A glutamate near the end of a helix marked the site on UPF0145 protein CL443_05510, from Actinomycetota, with more acidic residues along that helix and a nonpolar patch nearby. The binder was an antibody Fv, numbered here sequentially along each chain. All structures and outcomes were computed predictions, and nothing was measured in an assay.

Target: MELFTIDNISGTPIGLVTGSTIKTKDIVKDIGAGLKGLVGGKLGSYEKLMEEARSEAIEKMISQAEAVGANAIVGVRFESTEVAAGAAEILAYGTAVKR

Starting design: VH: QVQLQQSGAELVKPGASVKLSCKASGYTFTDHTMYWVKQRPGQGLEWIGEILPKYDLTNFNEKFKSKATLTVDKSSSTAYMQLSSLTSEDSAVYYCTRRGPSDYWGQGTLVTVSA VL: DIQMTQSPASLSVSVGETVTITCRASENIQIFLAWYQQKQGKSPQLLVYAASYLEDGVPSRFSGSGSGTQYSLKINSLQSEDFGSYYCQHRNVGTNTFGGGTKLEIK

Predicted starting complex, target first:
């Protein structure tokens, strides 16, 4: 699966594909600890969690593109949003293309 | 050229288990989801479960979650499906299929469960 | 799990007629629908992907349409090689659900 941030390549545009993951963390508790522990590995723990979340979202988006018959995705973007207190969604999306 | 070569026909006793194989060639085995399909004689198609070999990620039709186990051997590009606690209702042709821009299907494996 | 309800279960028609097969999903499945043809004793063959796109090599007399929960496969000017069984399939991450099938027979 080829991924592009550019909006168009040659091929048949199939449609929107998405992948998302939700990561739960005690944000209030960890924010407090993060402010106190700016010298500690808790910031690295958040970075690793976000890396994992992005990778999961990408793989889900790729799997959806595969399911719909695509071999490329263009206009690839990421969004993150708070969906509830202590929970965040990482969303990957793009337009699936069959080249 | 993509090929999915399935193992030969099986004749098994009720209550036993069977392990079916699907050897892939002609593509990067780890890059594509593979799923398994059941077809009883004269009946429709019924999906069993899927596996993404890169991560050993499985998802199942709920009906088959306790019946089927999916595994892969990446070094031999071979997918496996084990069916447990066999009954006469498990007598069917079983297909492996690779999902992608173009689909490829194995030739099917006949499983017959007979006392 | 999403359910796929396919109709009719069987259809008896003559060569040259136009056939429409329908598939209803239990929830909105967008473009995540495929159509397959299966001839007796053979593996299924993909006809349509993403609800409306023809697989390479599929004759233009086949067409897929629909969105949301309602999908159709249309065969214009039926040929003798078109008889067999047809299946809709919902395909998405973690799911590959087939409809119950439609047997297309010579009248």
């Amino acid at each position: 699966m080829e991924l592009f941030t550019i909006d168009n390549i040659s091929g048949t545009p199939i449609g929107l594909v998405t992948g998302s993951t939700i990561k739960t963390k005690d944000i209030v508790k960890d924010i407090g600890a993060g402010l106190k522990g700016l010298v500690g590995g808790k910031l690295g723990s958040y970075e690793k969690l976000m890396e994992e979340a992005r990778s999961e979202a990408i793989e889900k988006m790729i799997s959806q593109a595969e399911a719909v018959g695509a071999n490329a995705i263009v206009g690839v973007r990421f969004e993150s949003t708070e969906v509830a207190a202590g929970a965040a969604e990482i969303l990957a999306y793009g337009t699936a293309v069959k080249r | 050229q993509v090929q999915l070569q399935q193992s030969g026909a099986e004749l098994v006793k009720p209550g036993a288990s069977v392990k079916l194989s699907c050897k892939a060639s002609g593509y990067t085995f780890t890059d594509h989801t593979m799923y398994w399909v059941k077809q009883r004689p004269g009946q429709g198609l019924e999906w069993i479960g899927e596996i993404l070999p890169k991560y050993d990620l499985t998802n199942f039709n709920e009906k088959f979650k306790s019946k089927a186990t999916l595994t892969v051997d990446k070094s031999s590009s071979t997918a496996y499906m084990q069916l447990s606690s066999l009954t006469s209702e498990d007598s069917a042709v079983y297909y492996c299929t690779r999902r992608g821009p173009s689909d490829y299907w194995g030739q099917g494996t006949l499983v017959t469960v007979s006392a | 799990d999403i359910q796929m309800t396919q109709s009719p279960a069987s259809l008896s028609v003559s060569v040259g007629e136009t056939v429409t097969i329908t598939c209803r999903a239990s929830e909105n499945i967008q473009i995540f629908l495929a159509w397959y043809q299966q001839k007796q004793g053979k593996s299924p063959q993909l006809l349509v992907y993403a609800a409306s796109y023809l697989e390479d090599g599929v004759p233009s007399r086949f067409s897929g349409s629909g969105s949301g929960t309602q999908y159709s496969l249309k065969i214009n000017s039926l040929q003798s090689e078109d008889f067999g069984s047809y299946y809709c399939q919902h395909r998405n991450v973690g799911t590959n659900t087939f409809g119950g099938g439609t047997k297309l027979e010579i009248k």

Binder residues carry a VH or VL label, and unlabelled residues belong to the target. At the start, that glutamate, E66, accepted hydrogen bonds from VH T33 and formed a salt bridge with VH R99. VH Y55 met E59 earlier in the helix, while VL covered Q64, A67, V68 and the strand around I14.

## Round 1: VL R91->V

VL R91, in CDR-L3, lay against A67 and hydrogen-bonded to its backbone. The predicted verdict on VL R91->V was greatly reduced binding, so the starting design remained the parent. The variant could not be placed reliably on the target. Valine is short and has no side-chain donor, so an anchor was probably lost.

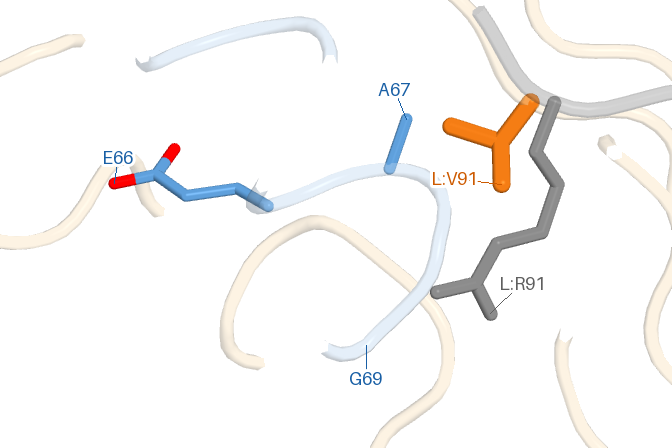
VL R91->V beside E66, A67 and G69, with the old side chain gray, the new one orange and target residues blue. In every panel, a dashed line is a polar contact in that particular model; the text counts only contacts that most of the models share.

## Round 2: VH L57->W

VH L57, in CDR-H2, had no consistent contact with the target. When VH L57->W was tried, modelled binding rose, and the variant became the parent. Tryptophan lay across E56, E59 and K60, its broad ring probably covering the carbon stems of side chains that leucine could not reach. Around E66, VH H32 gained a hydrogen bond, while VH T33 lost its hydrogen bonds and VH R99 its salt bridge.

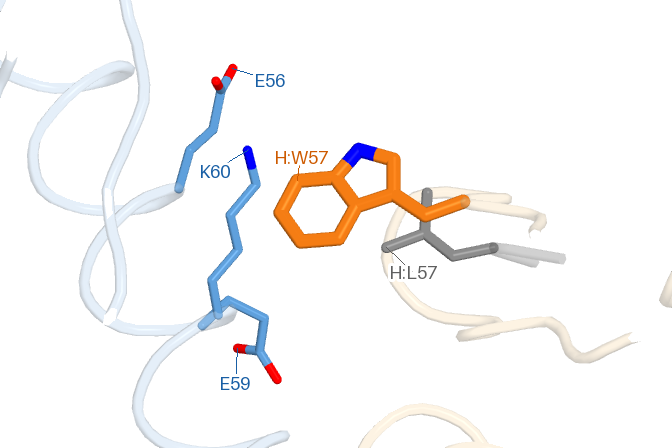
VH L57->W with target E56, E59 and K60.

## Round 3: VH H32->Y

VH H32, in CDR-H1, now hydrogen-bonded to E66. Once VH H32->Y was made, the predicted interaction was undermined, and histidine stayed. Tyrosine rested on E66 without that bond, a loss that contacts gained elsewhere with K98 apparently did not offset.

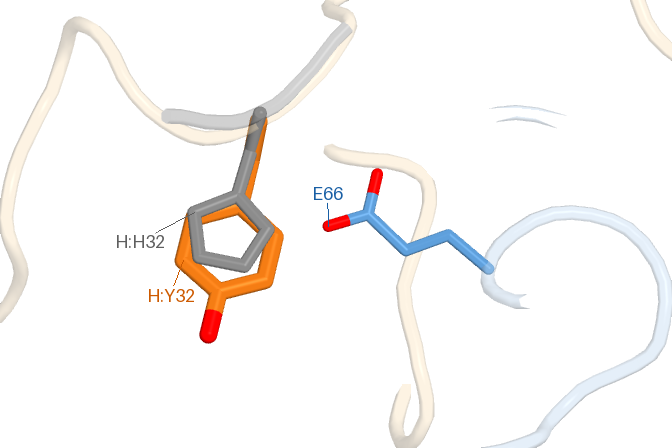
VH H32->Y beside target E66.

## Round 4: VL Y49->V

The framework residue VL Y49 touched G69. The computed binding call for VL Y49->V was a gain, and the substitution was carried forward. Valine settled against V68, VL D56 formed a salt bridge with K98, and VH K54 reached E59. The smaller side chain may have let the Fv seat better around the helix end.

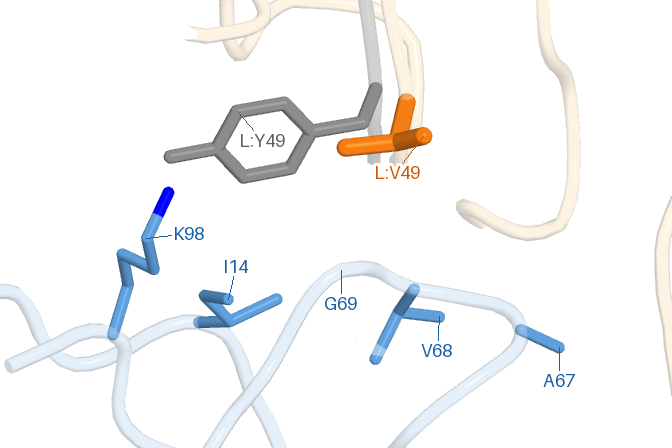
VL Y49->V among target I14, A67, V68, G69 and K98.

## Round 5: VH Y55->M + VL I31->V

VH Y55, in CDR-H2, leaned on E59, and VL I31, in CDR-L1, on V68. Computationally, the Fv carrying VH Y55->M + VL I31->V bound less favorably than the parent and was set aside. Methionine touched E56 and E59, but the shorter valine lost hold of V68, and the VL D56 salt bridge disappeared. Either substitution could have been responsible.

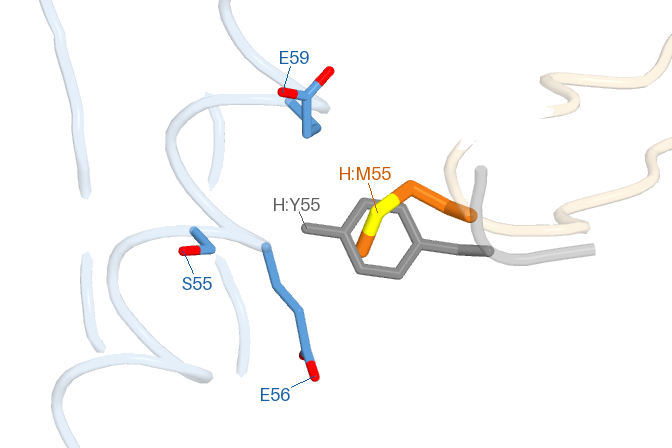
VH Y55->M near target S55, E56 and E59.

## Round 6: VL I31->F

VL I31 contacted only V68 in the parent. The predicted verdict on VL I31->F was essentially unchanged binding, and the parent was kept. Phenylalanine spread over I14, G15 and V68, but VL A50 left V68 and VH K54 left E59, so gains and losses may have cancelled.

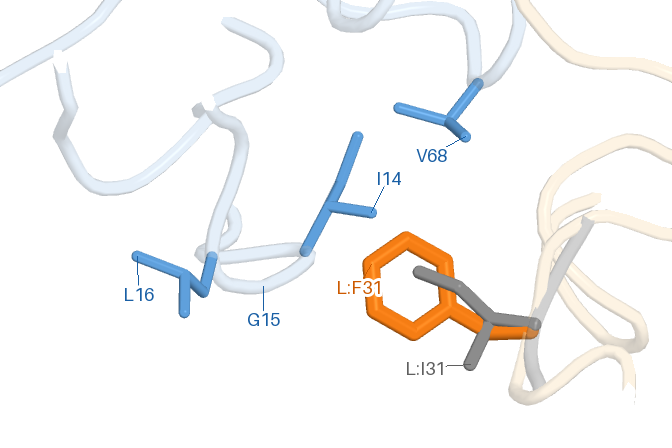
VL I31->F with target I14, G15, L16 and V68.

## Round 7: VH Y55->R

VH Y55 still rested against E59. With VH Y55->R, modelled binding dropped, so tyrosine was retained. Arginine hydrogen-bonded to S63 and the E59 backbone and touched K60, but the Fv sat differently on the target. The ring may have supported a better overall placement than these new bonds could.

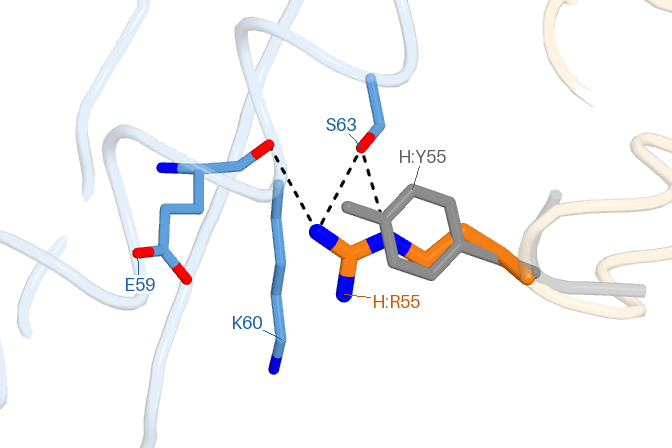
VH Y55->R near target E59, K60 and S63, with the old binder laid onto the new pose.

## Round 8: VL V93->N

VL V93, in CDR-L3, sat against S63 and Q64. After VL V93->N, the predicted interaction was about as strong as in the parent, which stayed. Asparagine touched K60 instead and VL N92 leaned on Q64, while VH W57 lost K60 and VH K54 lost E59. This looked like an even exchange at a tolerant position.

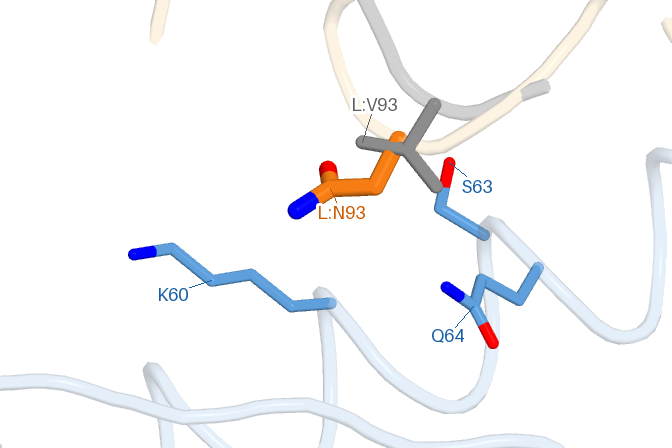
VL V93->N beside target K60, S63 and Q64.

## Round 9: VH G100->T + VL V49->A

VH G100, in CDR-H3, only grazed E66, and VL V49 contacted V68. The computed binding call for VH G100->T + VL V49->A was a large loss, and neither was kept. No dependable model of the complex emerged, so contacts could not explain it. Threonine may have crowded the loop, alanine may have left a gap, or both.

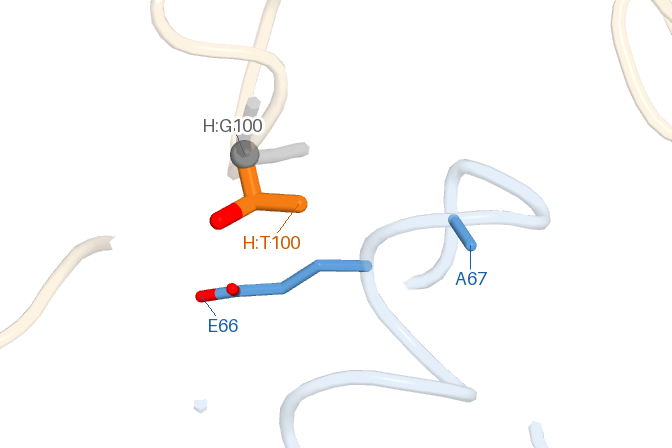
VH G100->T near target E66 and A67, with the variant laid onto the parent's pose.

## Round 10: VH L52->R + VL I31->F

VH L52, in CDR-H2, touched E59, and VL I31 touched V68. Computationally, the Fv carrying VH L52->R + VL I31->F bound more favorably than the parent and replaced it. Arginine formed salt bridges with E59 and E66 and lay against S63, which gained hydrogen bonds from VH T33 and VH R99. Phenylalanine again covered I14, G15 and V68. Since it had been neutral alone in the same parent, arginine's match to the acidic helix probably drove the gain, though the two may have cooperated.

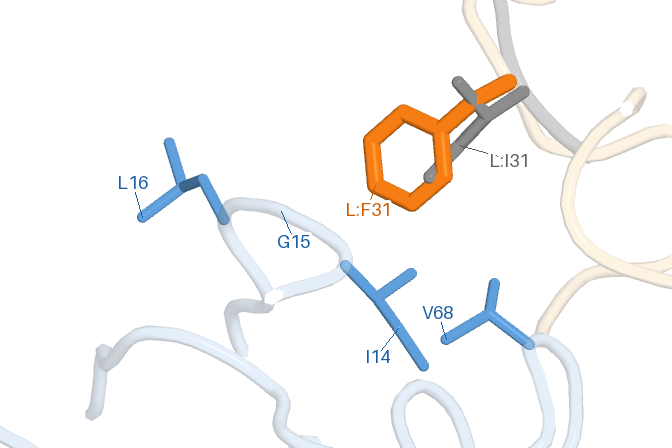
VL I31->F among target I14, G15, L16 and V68.

## Round 11: VH R52->I

VH R52 spanned E59, S63 and E66. The predicted verdict on VH R52->I was reduced binding, and arginine stayed. Isoleucine touched only E59, the salt bridges were gone, and VH T33 and VH R99 lost their bonds to S63. This supported the case for a long, positive side chain between the glutamates.

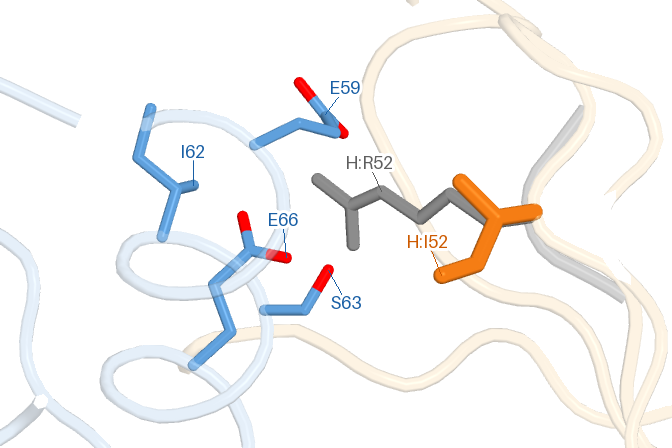
VH R52->I with target E59, I62, S63 and E66.

## Round 12: VL R91->S

VL R91 still lay along A67 and bonded to its backbone. When VL R91->S was tried, modelled binding fell sharply, and the parent stood. Serine scarcely reached A67, while VH R99 lost S63 and VH P101 lost A70. Serine can donate a hydrogen bond but was probably too short to supply this one.

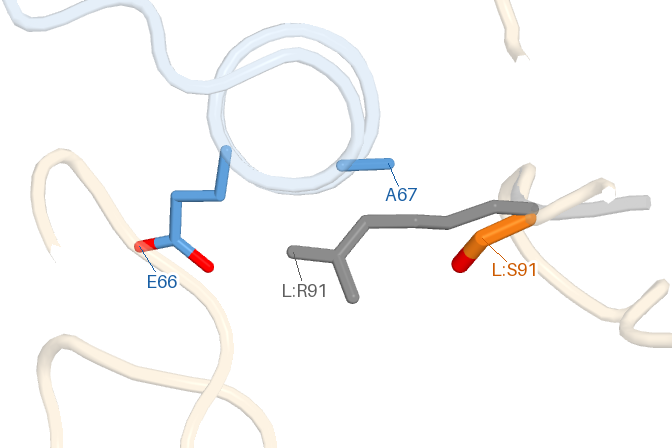
VL R91->S beside target E66 and A67.

## Round 13: VH Y55->F

VH Y55 now lay over E56 and E59. Once VH Y55->F was made, the predicted interaction was preserved at about the parent's level, and tyrosine was kept. Phenylalanine held those contacts and added S55, and VH K54 touched E59 again. The ring therefore seemed to matter more than the hydroxyl.

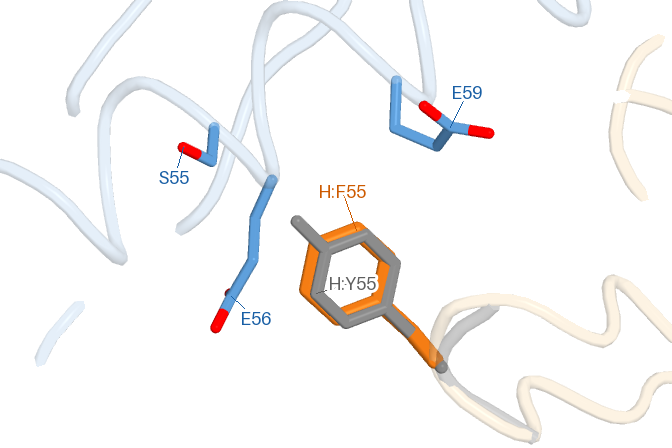
VH Y55->F with target S55, E56 and E59.

## Round 14: VL Y53->R + VL R91->D

VL Y53, in CDR-L2, covered T12 and I14 and hydrogen-bonded to the P13 backbone, while VL R91 held A67. The computed binding call for VL Y53->R + VL R91->D was a loss, leaving the parent in place. The new arginine touched I14 and K98, lost the P13 bond and brought like charges together. Aspartate merely brushed A67. Both changes plausibly hurt, but the contacts did not explain why the loss was milder than with valine or serine alone at VL 91.

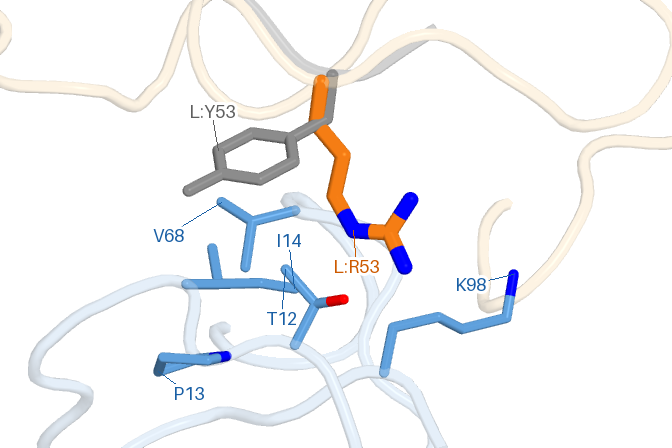
VL Y53->R among target T12, P13, I14, V68 and K98.

## Round 15: VH W57->Q + VL V49->I

VH W57 covered E56, E59 and K60, and VL V49 met V68. Computationally, the Fv carrying VH W57->Q + VL V49->I bound far less favorably than the parent and was dropped. Glutamine made no lasting contact, isoleucine still met V68, and the VH hydrogen bonds around S63 and E66 rearranged. Losing the tryptophan ring was the likelier cause, although neither substitution was tested alone.

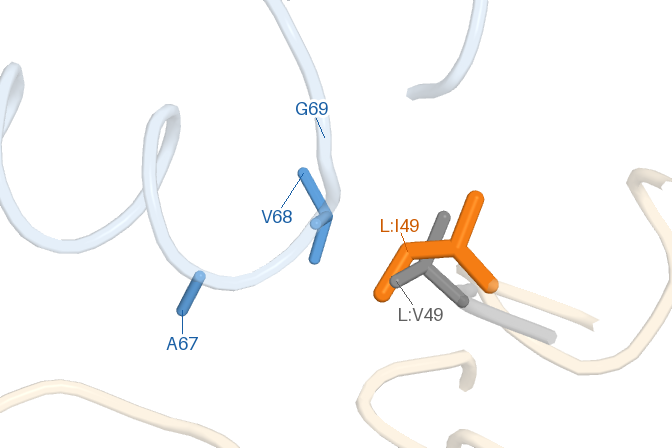
VL V49->I beside target A67, V68 and G69.

## The final design and what the target wanted

The best design came from round 10 and carried VH L52->R + VH L57->W + VL I31->F + VL Y49->V. It was predicted to bind far better than the start, with a confidently modelled interface.

Final design: VH: QVQLQQSGAELVKPGASVKLSCKASGYTFTDHTMYWVKQRPGQGLEWIGEIRPKYDWTNFNEKFKSKATLTVDKSSSTAYMQLSSLTSEDSAVYYCTRRGPSDYWGQGTLVTVSA VL: DIQMTQSPASLSVSVGETVTITCRASENIQFFLAWYQQKQGKSPQLLVVAASYLEDGVPSRFSGSGSGTQYSLKINSLQSEDFGSYYCQHRNVGTNTFGGGTKLEIK

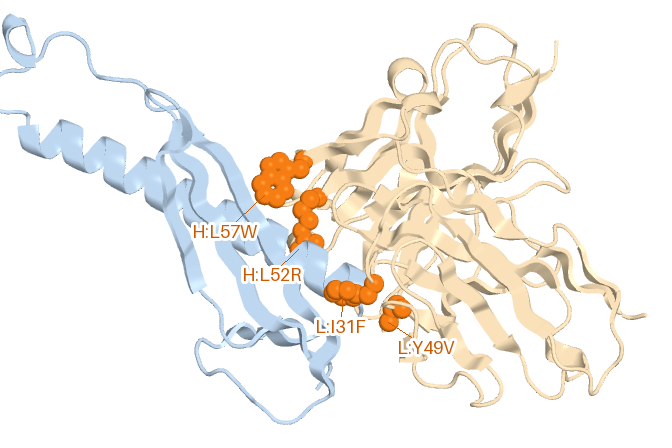
The final complex, with the target pale blue, the binder pale orange and side chains that differ from the start as orange spheres.

Along the acidic helix, the predictions favored arginine at VH 52 to bridge E59 and E66, tryptophan at VH 57 to cover E56, E59 and K60, and either tyrosine or phenylalanine at VH 55. Histidine at VH 32, bonded to E66, was preferred over tyrosine.

At the helix end and neighboring strand, they favored arginine at VL 91 to reach the A67 backbone and a compact valine at VL 49 against V68. VL Y53 covered the strand but was never varied alone. VL 31 accepted isoleucine or phenylalanine, and VL 93 valine or asparagine.

The predictions argued against shortening VL R91, replacing VH R52 with a nonpolar residue, or putting arginine at VH 55, so positive charge did not help everywhere along the helix. Paired substitutions also cast less certain doubt on removing VH W57, enlarging VH G100, trimming VL 31 to valine or VL 49 to alanine, and placing positive charge beside K98.